The target is a bacterial glutamine amidotransferase type-2 domain-containing protein.

Target sequence: MSRIPDKSRIRRQAQDDKPKEECAIFGIFNSSEASNFTYLGLYSMQHRGQESSGIVSSDGEHLYRYAGMGLVAHIFTETKLKELQGYAAIGHNRYSTTGASF

Starting nanobody, numbered sequentially along its chain: DVQLVESGGGSVQAGGSLRLSCAASGRLSSNAFVAWFRQAPGKEREFVVAIALSDGSTSYADSVKGRFTISVDNAKDTVYLQMNSLKPEDTAVYYCAALERRGSGNFAYPYWGLGTQVTVSS

Backbone model:
Amino acid sequence: MSRIPDKSRIRRQAQDDKPKEECAIFGIFNSSEASNFTYLGLYSMQHRGQESSGIVSSDGEHLYRYAGMGLVAHIFTETKLKELQGYAAIGHNRYSTTGASF
Amino acid sequence: DVQLVESGGGSVQAGGSLRLSCAASGRLSSNAFVAWFRQAPGKEREFVVAIALSDGSTSYADSVKGRFTISVDNAKDTVYLQMNSLKPEDTAVYYCAALERRGSGNFAYPYWGLGTQVTVSS
């Protein structure tokens, strides 16, 4: 089962029960705005069980990453999104399975 | 205080077409990003397409490439989604969202619409 290889598509829970935690994965490829579009995807998938979120982007030579605890909008500021450079990005949301509150 | 209102949803037979609109109550900045998402009953919300208002660059989900086209009017206050060759699998509530960069550097809160229903019958 593939968790990451899709180009501009999202793969929720790699079709499947996640082993220990609930996760949502989203990625954008071949776009100068990859991290911004990835952020919108992560935001749209967020819910009350939101625990953490992270984005990794690439310009083909370097990886840029940022992750944090909490709501997607509280983790990623405009400045952080600009720092996630490149034409490809993959992000994830992690959800608590024992608590649905933030 | 920007509000987004989706319209253009409805019922159509498979193979048909619909055009969705996402109208902003205020003007979005030229740095804004607009995206369409959809959610079918019992499923997680799914990315459809996004566009950067600054240069028109786009990204489409593989499931809609070649069938859906996003565009924006000259005033950058209405974004359209032309949906052709519709399939029953496209049945969902469609939401638009906008992310506006204002240069404040703090939180990046997107605006969301309330959604418009699209139903494609076989």

Every structure and binding outcome described here comes from prediction, and none has been measured.

What does Phe33Asn, in the binder's CDR1, do to binding? It is predicted to improve it. The phenylalanine lay against the target's Glu33, Asn36 and Phe37. Asparagine keeps touching Glu33 and Phe37 and adds a hydrogen bond to Glu33, while the binder's Leu99 picks up Asn36. An amide probably suits the neighboring carboxylate better than a nonpolar ring does. This variant becomes the parent sequence.

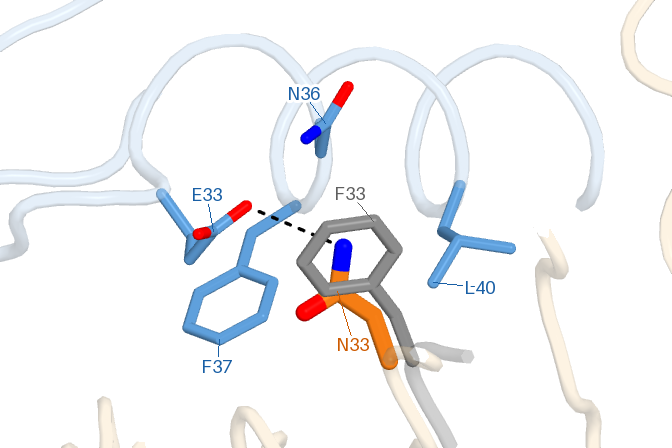
Phe33Asn is shown with the old side chain in gray, the new one in orange and target residues Glu33, Asn36, Phe37 and Leu40 in blue. Only one of the repeated predictions is pictured each time, with dashes for its possible hydrogen bonds; the text goes by what most predictions agree on, which may be fewer bonds.

How does Asn31Ile/Asn33Ala/Asn106Gly, spanning CDR1 and CDR3, compare? It comes out behind in the prediction. Alanine still touches the target's Phe37 but cannot hydrogen bond to Glu33, which pairs with the binder's Ser54 instead. Position 31 has no lasting contact either way, and Gly106 keeps the backbone bond to the target's Glu78. Losing the amide at 33 is a plausible cause, though the mutations are not separated.

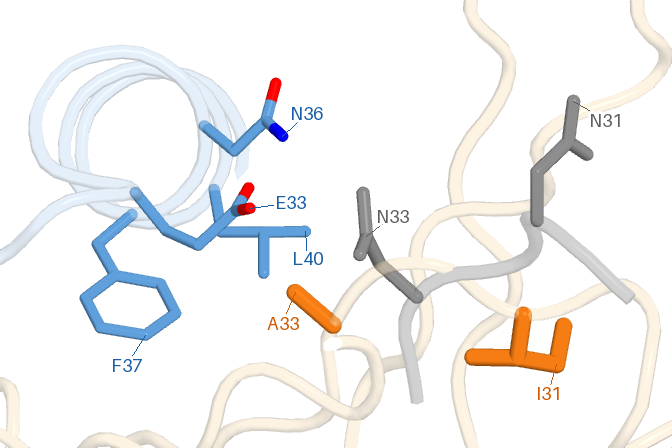
Asn33Ala and Asn31Ile appear with target residues Glu33, Asn36, Phe37 and Leu40.

What happens with Ala50Leu in CDR2? Predicted affinity is lower. Alanine touched the target's Phe37, and leucine reaches Ile28 as well, but the binder's Ser59 loses its contacts with both. The larger side chain seems to displace a neighbor from a patch that was already covered.

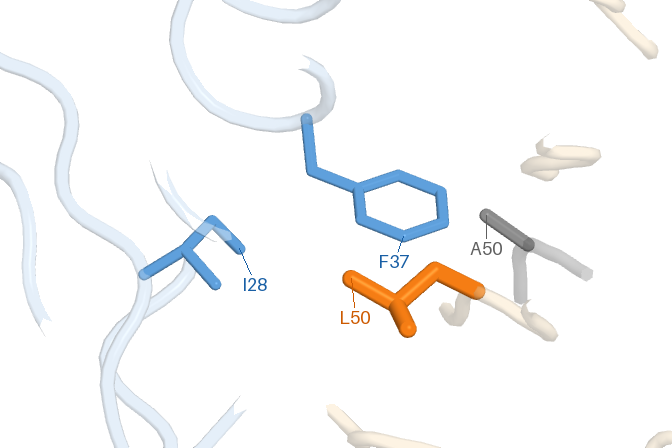
Ala50Leu is drawn beside the target's Ile28 and Phe37.

How does Glu100Asp/Gly103Ser, within CDR3, fare? Predicted binding is reduced. Glu100 only grazed the target's Glu78, while Gly103 bonded to it through the backbone, and neither replacement holds a stable contact. Serine may restrict a turn that glycine makes easily, but its effect cannot be told apart from that of aspartate.

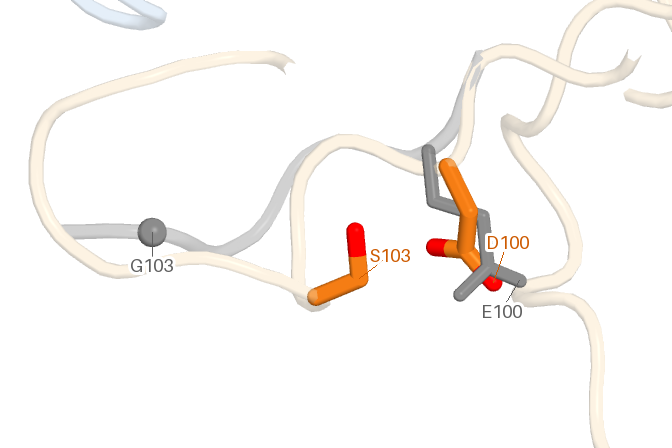
Gly103Ser and Glu100Asp are shown with the old binder overlaid on the new pose and no target residue near enough to draw.

What about Asn33Leu/Glu100Lys/Arg101Tyr, in CDR1 and CDR3? The combination is predicted to impair binding. The target's Glu33 loses both the hydrogen bond from Asn33 and a salt bridge from Arg101. Leu33 offers only packing, and Lys100 has no regular partner. Tyr101 hydrogen bonds to the target's Asn36 and lies against Glu78, Leu81 and Lys82, yet these gains apparently fail to offset the losses, which include framework contacts with the target's Ile28 and Gly41.

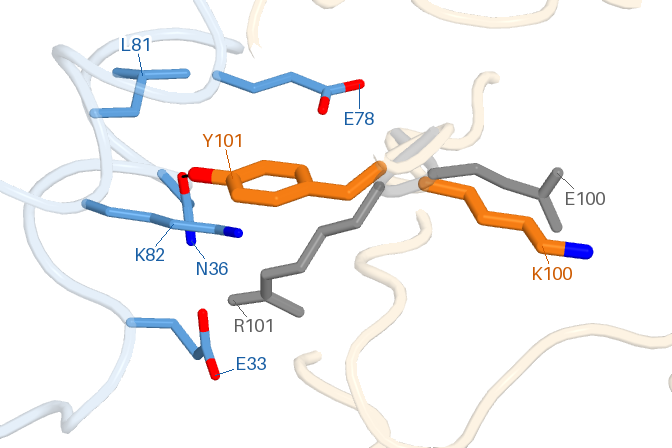
Arg101Tyr and Glu100Lys appear with target residues Glu33, Asn36, Glu78, Leu81 and Lys82.

What follows from Ser104Phe in CDR3? Predicted binding is essentially unchanged, so the parent sequence stays. Serine only brushed the target's Glu78. Phenylalanine bonds to it through the backbone, while the binder's Phe107 lets go of the target's Ala73. The new ring finds nothing to rest on, suggesting that bulk is tolerated here but adds little.

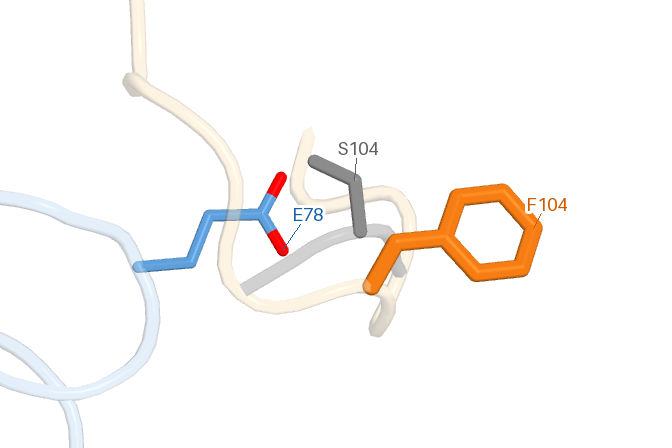
Ser104Phe is drawn next to the target's Glu78.

Where does Arg102Pro/Tyr109Met, also in CDR3, leave the binder? Its predicted affinity is lower. Proline has no backbone NH to donate, and the backbone bonds from positions 102 and 103 to the target's Glu78 both disappear. Methionine keeps the tyrosine's contact with the target's Ala73 and adds Tyr43, but gives up the packing and hydrogen bond at His74. Either mutation could be responsible.

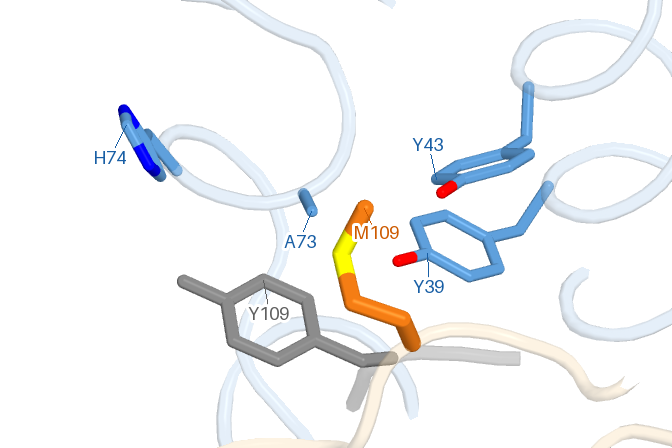
Tyr109Met appears with target residues Tyr39, Tyr43, Ala73 and His74.

What is the effect of Leu99Thr, near the start of CDR3? This variant comes out far behind in the prediction. Leucine nestled against Asn36, Tyr39 and Leu40 on a target helix, and the shorter, more polar threonine holds none of them. The whole binder shifts, with its framework losing the target's Ile28, Gly41 and Ser44. Since this is the only mutation, Leu99 looks like a hydrophobic anchor for the pose.

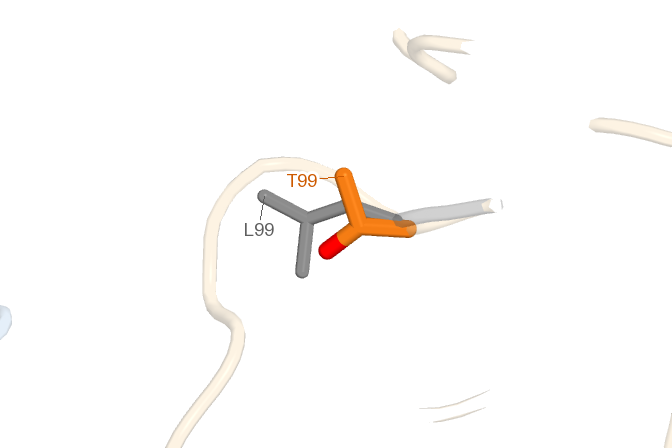
Leu99Thr is shown with the old binder superimposed on the new pose and no target residue within drawing range.

How does the binder respond to Ser54Arg/Ser104Arg, in CDR2 and CDR3? Predicted binding is improved, and this variant is the new parent sequence. Arg54 only skims the target's Glu33, as serine did. Arg104 makes a backbone bond to the target's Glu78, but so did phenylalanine, without benefit. The contacts therefore explain little. Positive charge near two glutamates may help at a distance, although neither arginine forms a salt bridge.

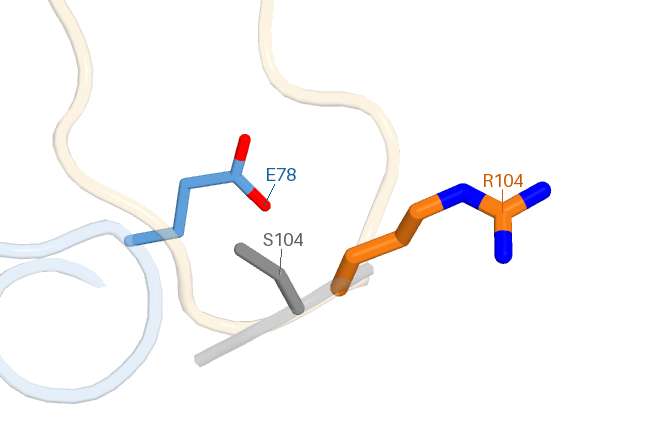
Ser104Arg is drawn beside the target's Glu78.

What comes of Leu99Asn/Phe107Asp in CDR3? Predicted affinity is much lower, and the binder can no longer be placed reliably. In the parent sequence, Leu99 covers the target's Asn36, Tyr39 and Leu40, and Phe107 rests on Ala73, His74 and Thr77. Both hydrophobic side chains give way to polar ones that are costly to bury. The earlier threonine result suggests that losing Leu99 could account for much of the drop.

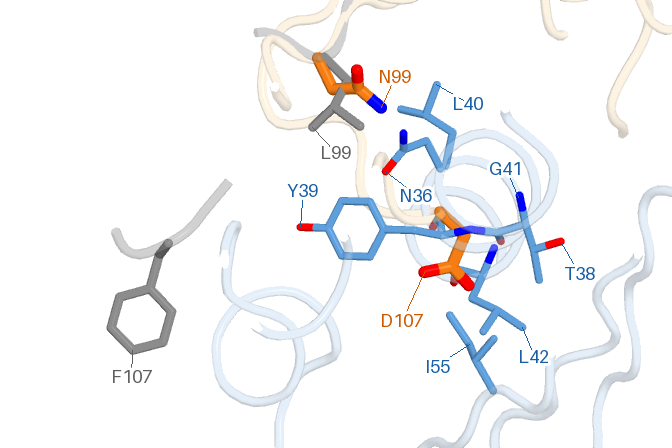
Phe107Asp and Leu99Asn are overlaid on the earlier design's pose, with target residues including Asn36, Tyr39, Leu40 and Gly41.

And Leu99Lys/Phe107Tyr/Pro110Gln, in the same loop? It is predicted to impair binding severely, with no dependable binding geometry to inspect. Leu99 and Pro110 had shared the target's Tyr39 and Leu40, with Pro110 also reaching Tyr43. A charge and an amide are probably poor matches for that largely nonpolar surface. The milder change at 107 cannot be judged in this company.

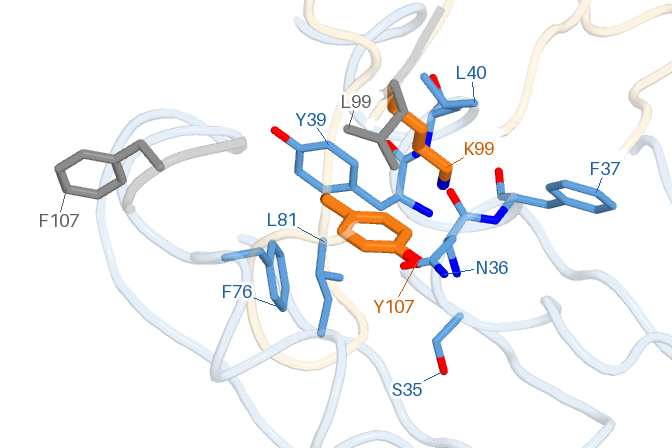
Leu99Lys and Phe107Tyr are overlaid on the earlier design's pose, with target residues including Asn36, Phe37, Tyr39, Leu40 and Phe76.

What does Ala52Tyr in CDR2 bring? Predicted binding is reduced. Both alanine and tyrosine lie against the target's Glu33, and the ring gains no further partner. The contacts give no clear reason for the decline, though crowding is possible.

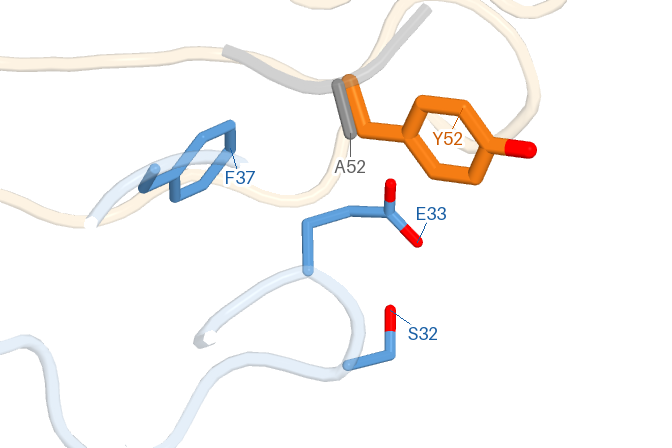
Ala52Tyr appears with the target's Ser32, Glu33 and Phe37.

How does Asn33Arg/Glu100Asp/Tyr109Pro, across CDR1 and CDR3, turn out? It comes out ahead in the prediction and takes over as the parent sequence. Arg33 replaces the hydrogen bond to the target's Glu33 with a salt bridge, and also lies along Asn36 and Phe37. Pro109 trades the target's Ala73 and His74 for Tyr43, while Asp100 has no lasting contact.

There are apparent costs: the binder's Arg101 leaves Glu33, its Asp55 comes close to that like charge, and its residues 102 and 103 lose their backbone bonds to Glu78. Those bonds thus seem dispensable, at least in this combination. Arginine's mix of charge and reach is an appealing explanation for the gain, but no variant isolates it.

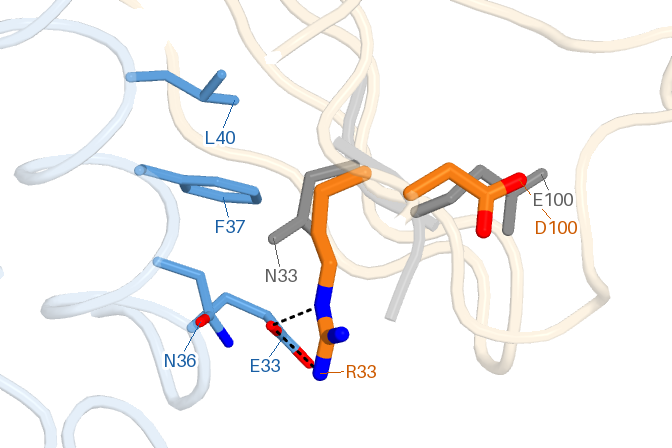
Asn33Arg and Glu100Asp are drawn with target residues Glu33, Asn36, Phe37 and Leu40.

What do the CDR1 and CDR3 mutations Arg33Leu/Asn106Trp/Pro110Leu do together? Predicted affinity falls sharply. Leu33 extends its packing to the target's Leu40 but forfeits the salt bridge to Glu33. Trp106 only grazes the target's Thr77, where asparagine sat snugly, and Leu110 keeps Tyr43 while losing Tyr39 and Leu40. The lost charge pair and the looser hold on the helix may both contribute.

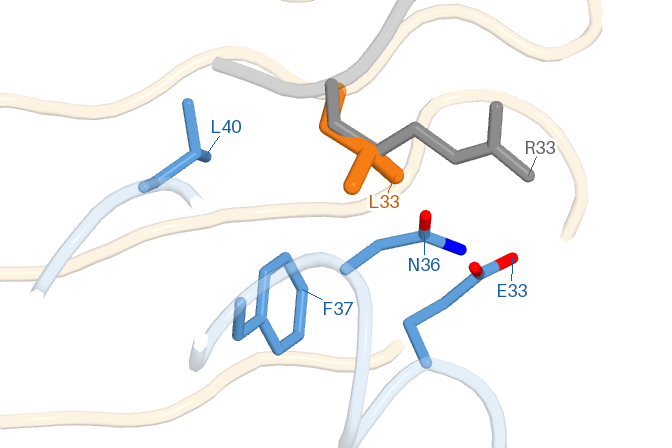
Arg33Leu is shown beside the target's Glu33, Asn36, Phe37 and Leu40.

How does Pro109Thr/Pro110Val, toward the end of CDR3, perform? Predicted binding is greatly reduced. Thr109 loses the target's Tyr43, and Val110 retains Leu40 and Tyr43 but not Tyr39. The binder's Arg101 also ends up near the like-charged Lys82 of the target. The prolines probably stiffen the loop and present their rings to the tyrosines. Because earlier parent sequences had tyrosine at 109, proline may matter more at 110.

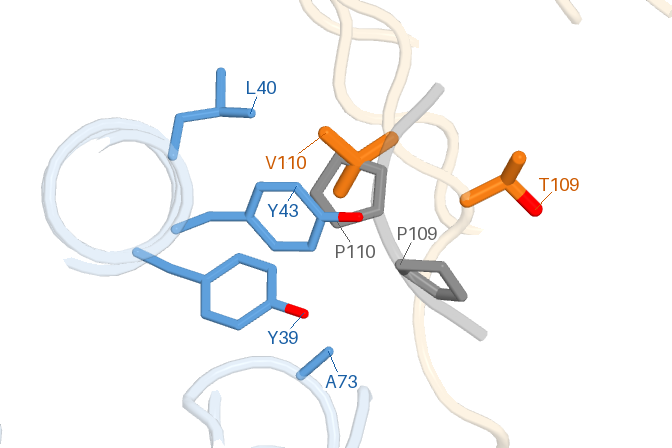
Pro110Val and Pro109Thr appear with target residues Tyr39, Leu40, Tyr43 and Ala73.

What results from Ser59Met/Asn106Ile/Pro110Trp, in CDR2 and CDR3? The variant lands far behind in the prediction, with its position on the target uncertain. Ser59 had touched the target's Ile28 and Phe37, Asn106 its Thr77, and Pro110 its Tyr39, Leu40 and Tyr43. Bulkier side chains may not fit these sites. Blame cannot be divided, but every variant that replaces Pro110 suffers a large predicted loss, always alongside other mutations.

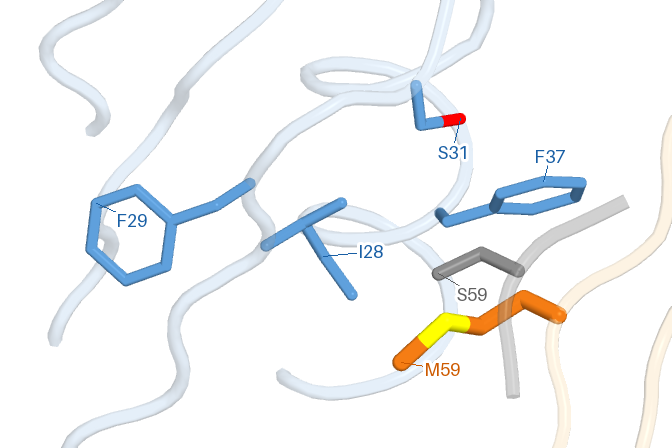
Ser59Met is drawn with the target's Ile28, Phe29, Ser31 and Phe37.

The best design overall carries Phe33Arg/Ser54Arg/Glu100Asp/Ser104Arg/Tyr109Pro relative to the start. Its predicted binding is greatly improved, and its interface is modelled with confidence.

Final sequence: DVQLVESGGGSVQAGGSLRLSCAASGRLSSNARVAWFRQAPGKEREFVVAIALRDGSTSYADSVKGRFTISVDNAKDTVYLQMNSLKPEDTAVYYCAALDRRGRGNFAPPYWGLGTQVTVSS

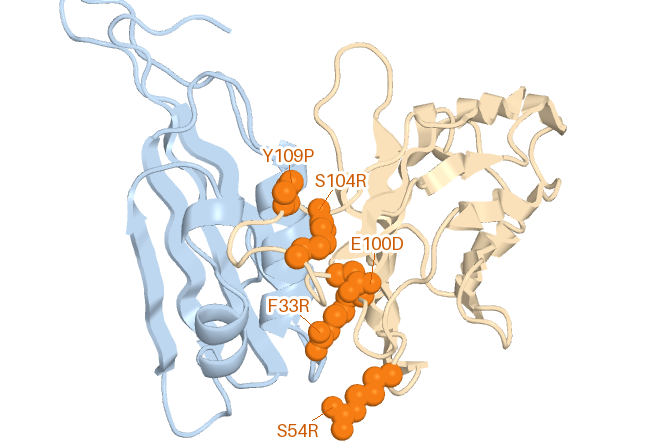
The whole final complex shows the target in pale blue, the binder in pale orange and the side chains that differ from the start as orange spheres.

Above all, the predictions favor a close, nonpolar fit over the target helix bearing Tyr39, Leu40 and Tyr43. The binder supplies it with Leu99, the best-supported anchor, and with Pro110, assisted by Pro109. Its framework residues Phe37, Arg45 and Trp112 cover more of that helix, and its Phe47 meets the target's Phe26 and Ile28, though none of these framework positions is varied.

Next to the target's Glu33, the predictions favor a hydrogen bond donor at binder position 33, with arginine in the best design. At the other edge, the binder's Arg101 hydrogen bonds to the target's Tyr39 and the backbone of Phe76, while its Phe107 rests on His74 and Thr77. Arginines at binder positions 54 and 104 are favored as a pair, without a clear structural reason.

The changes to avoid, according to the predictions, are polar or charged residues at binder position 99, bulky ones in place of Ala50 or Ala52 and, on less direct evidence, a nonpolar residue at 33 or any replacement of Pro110.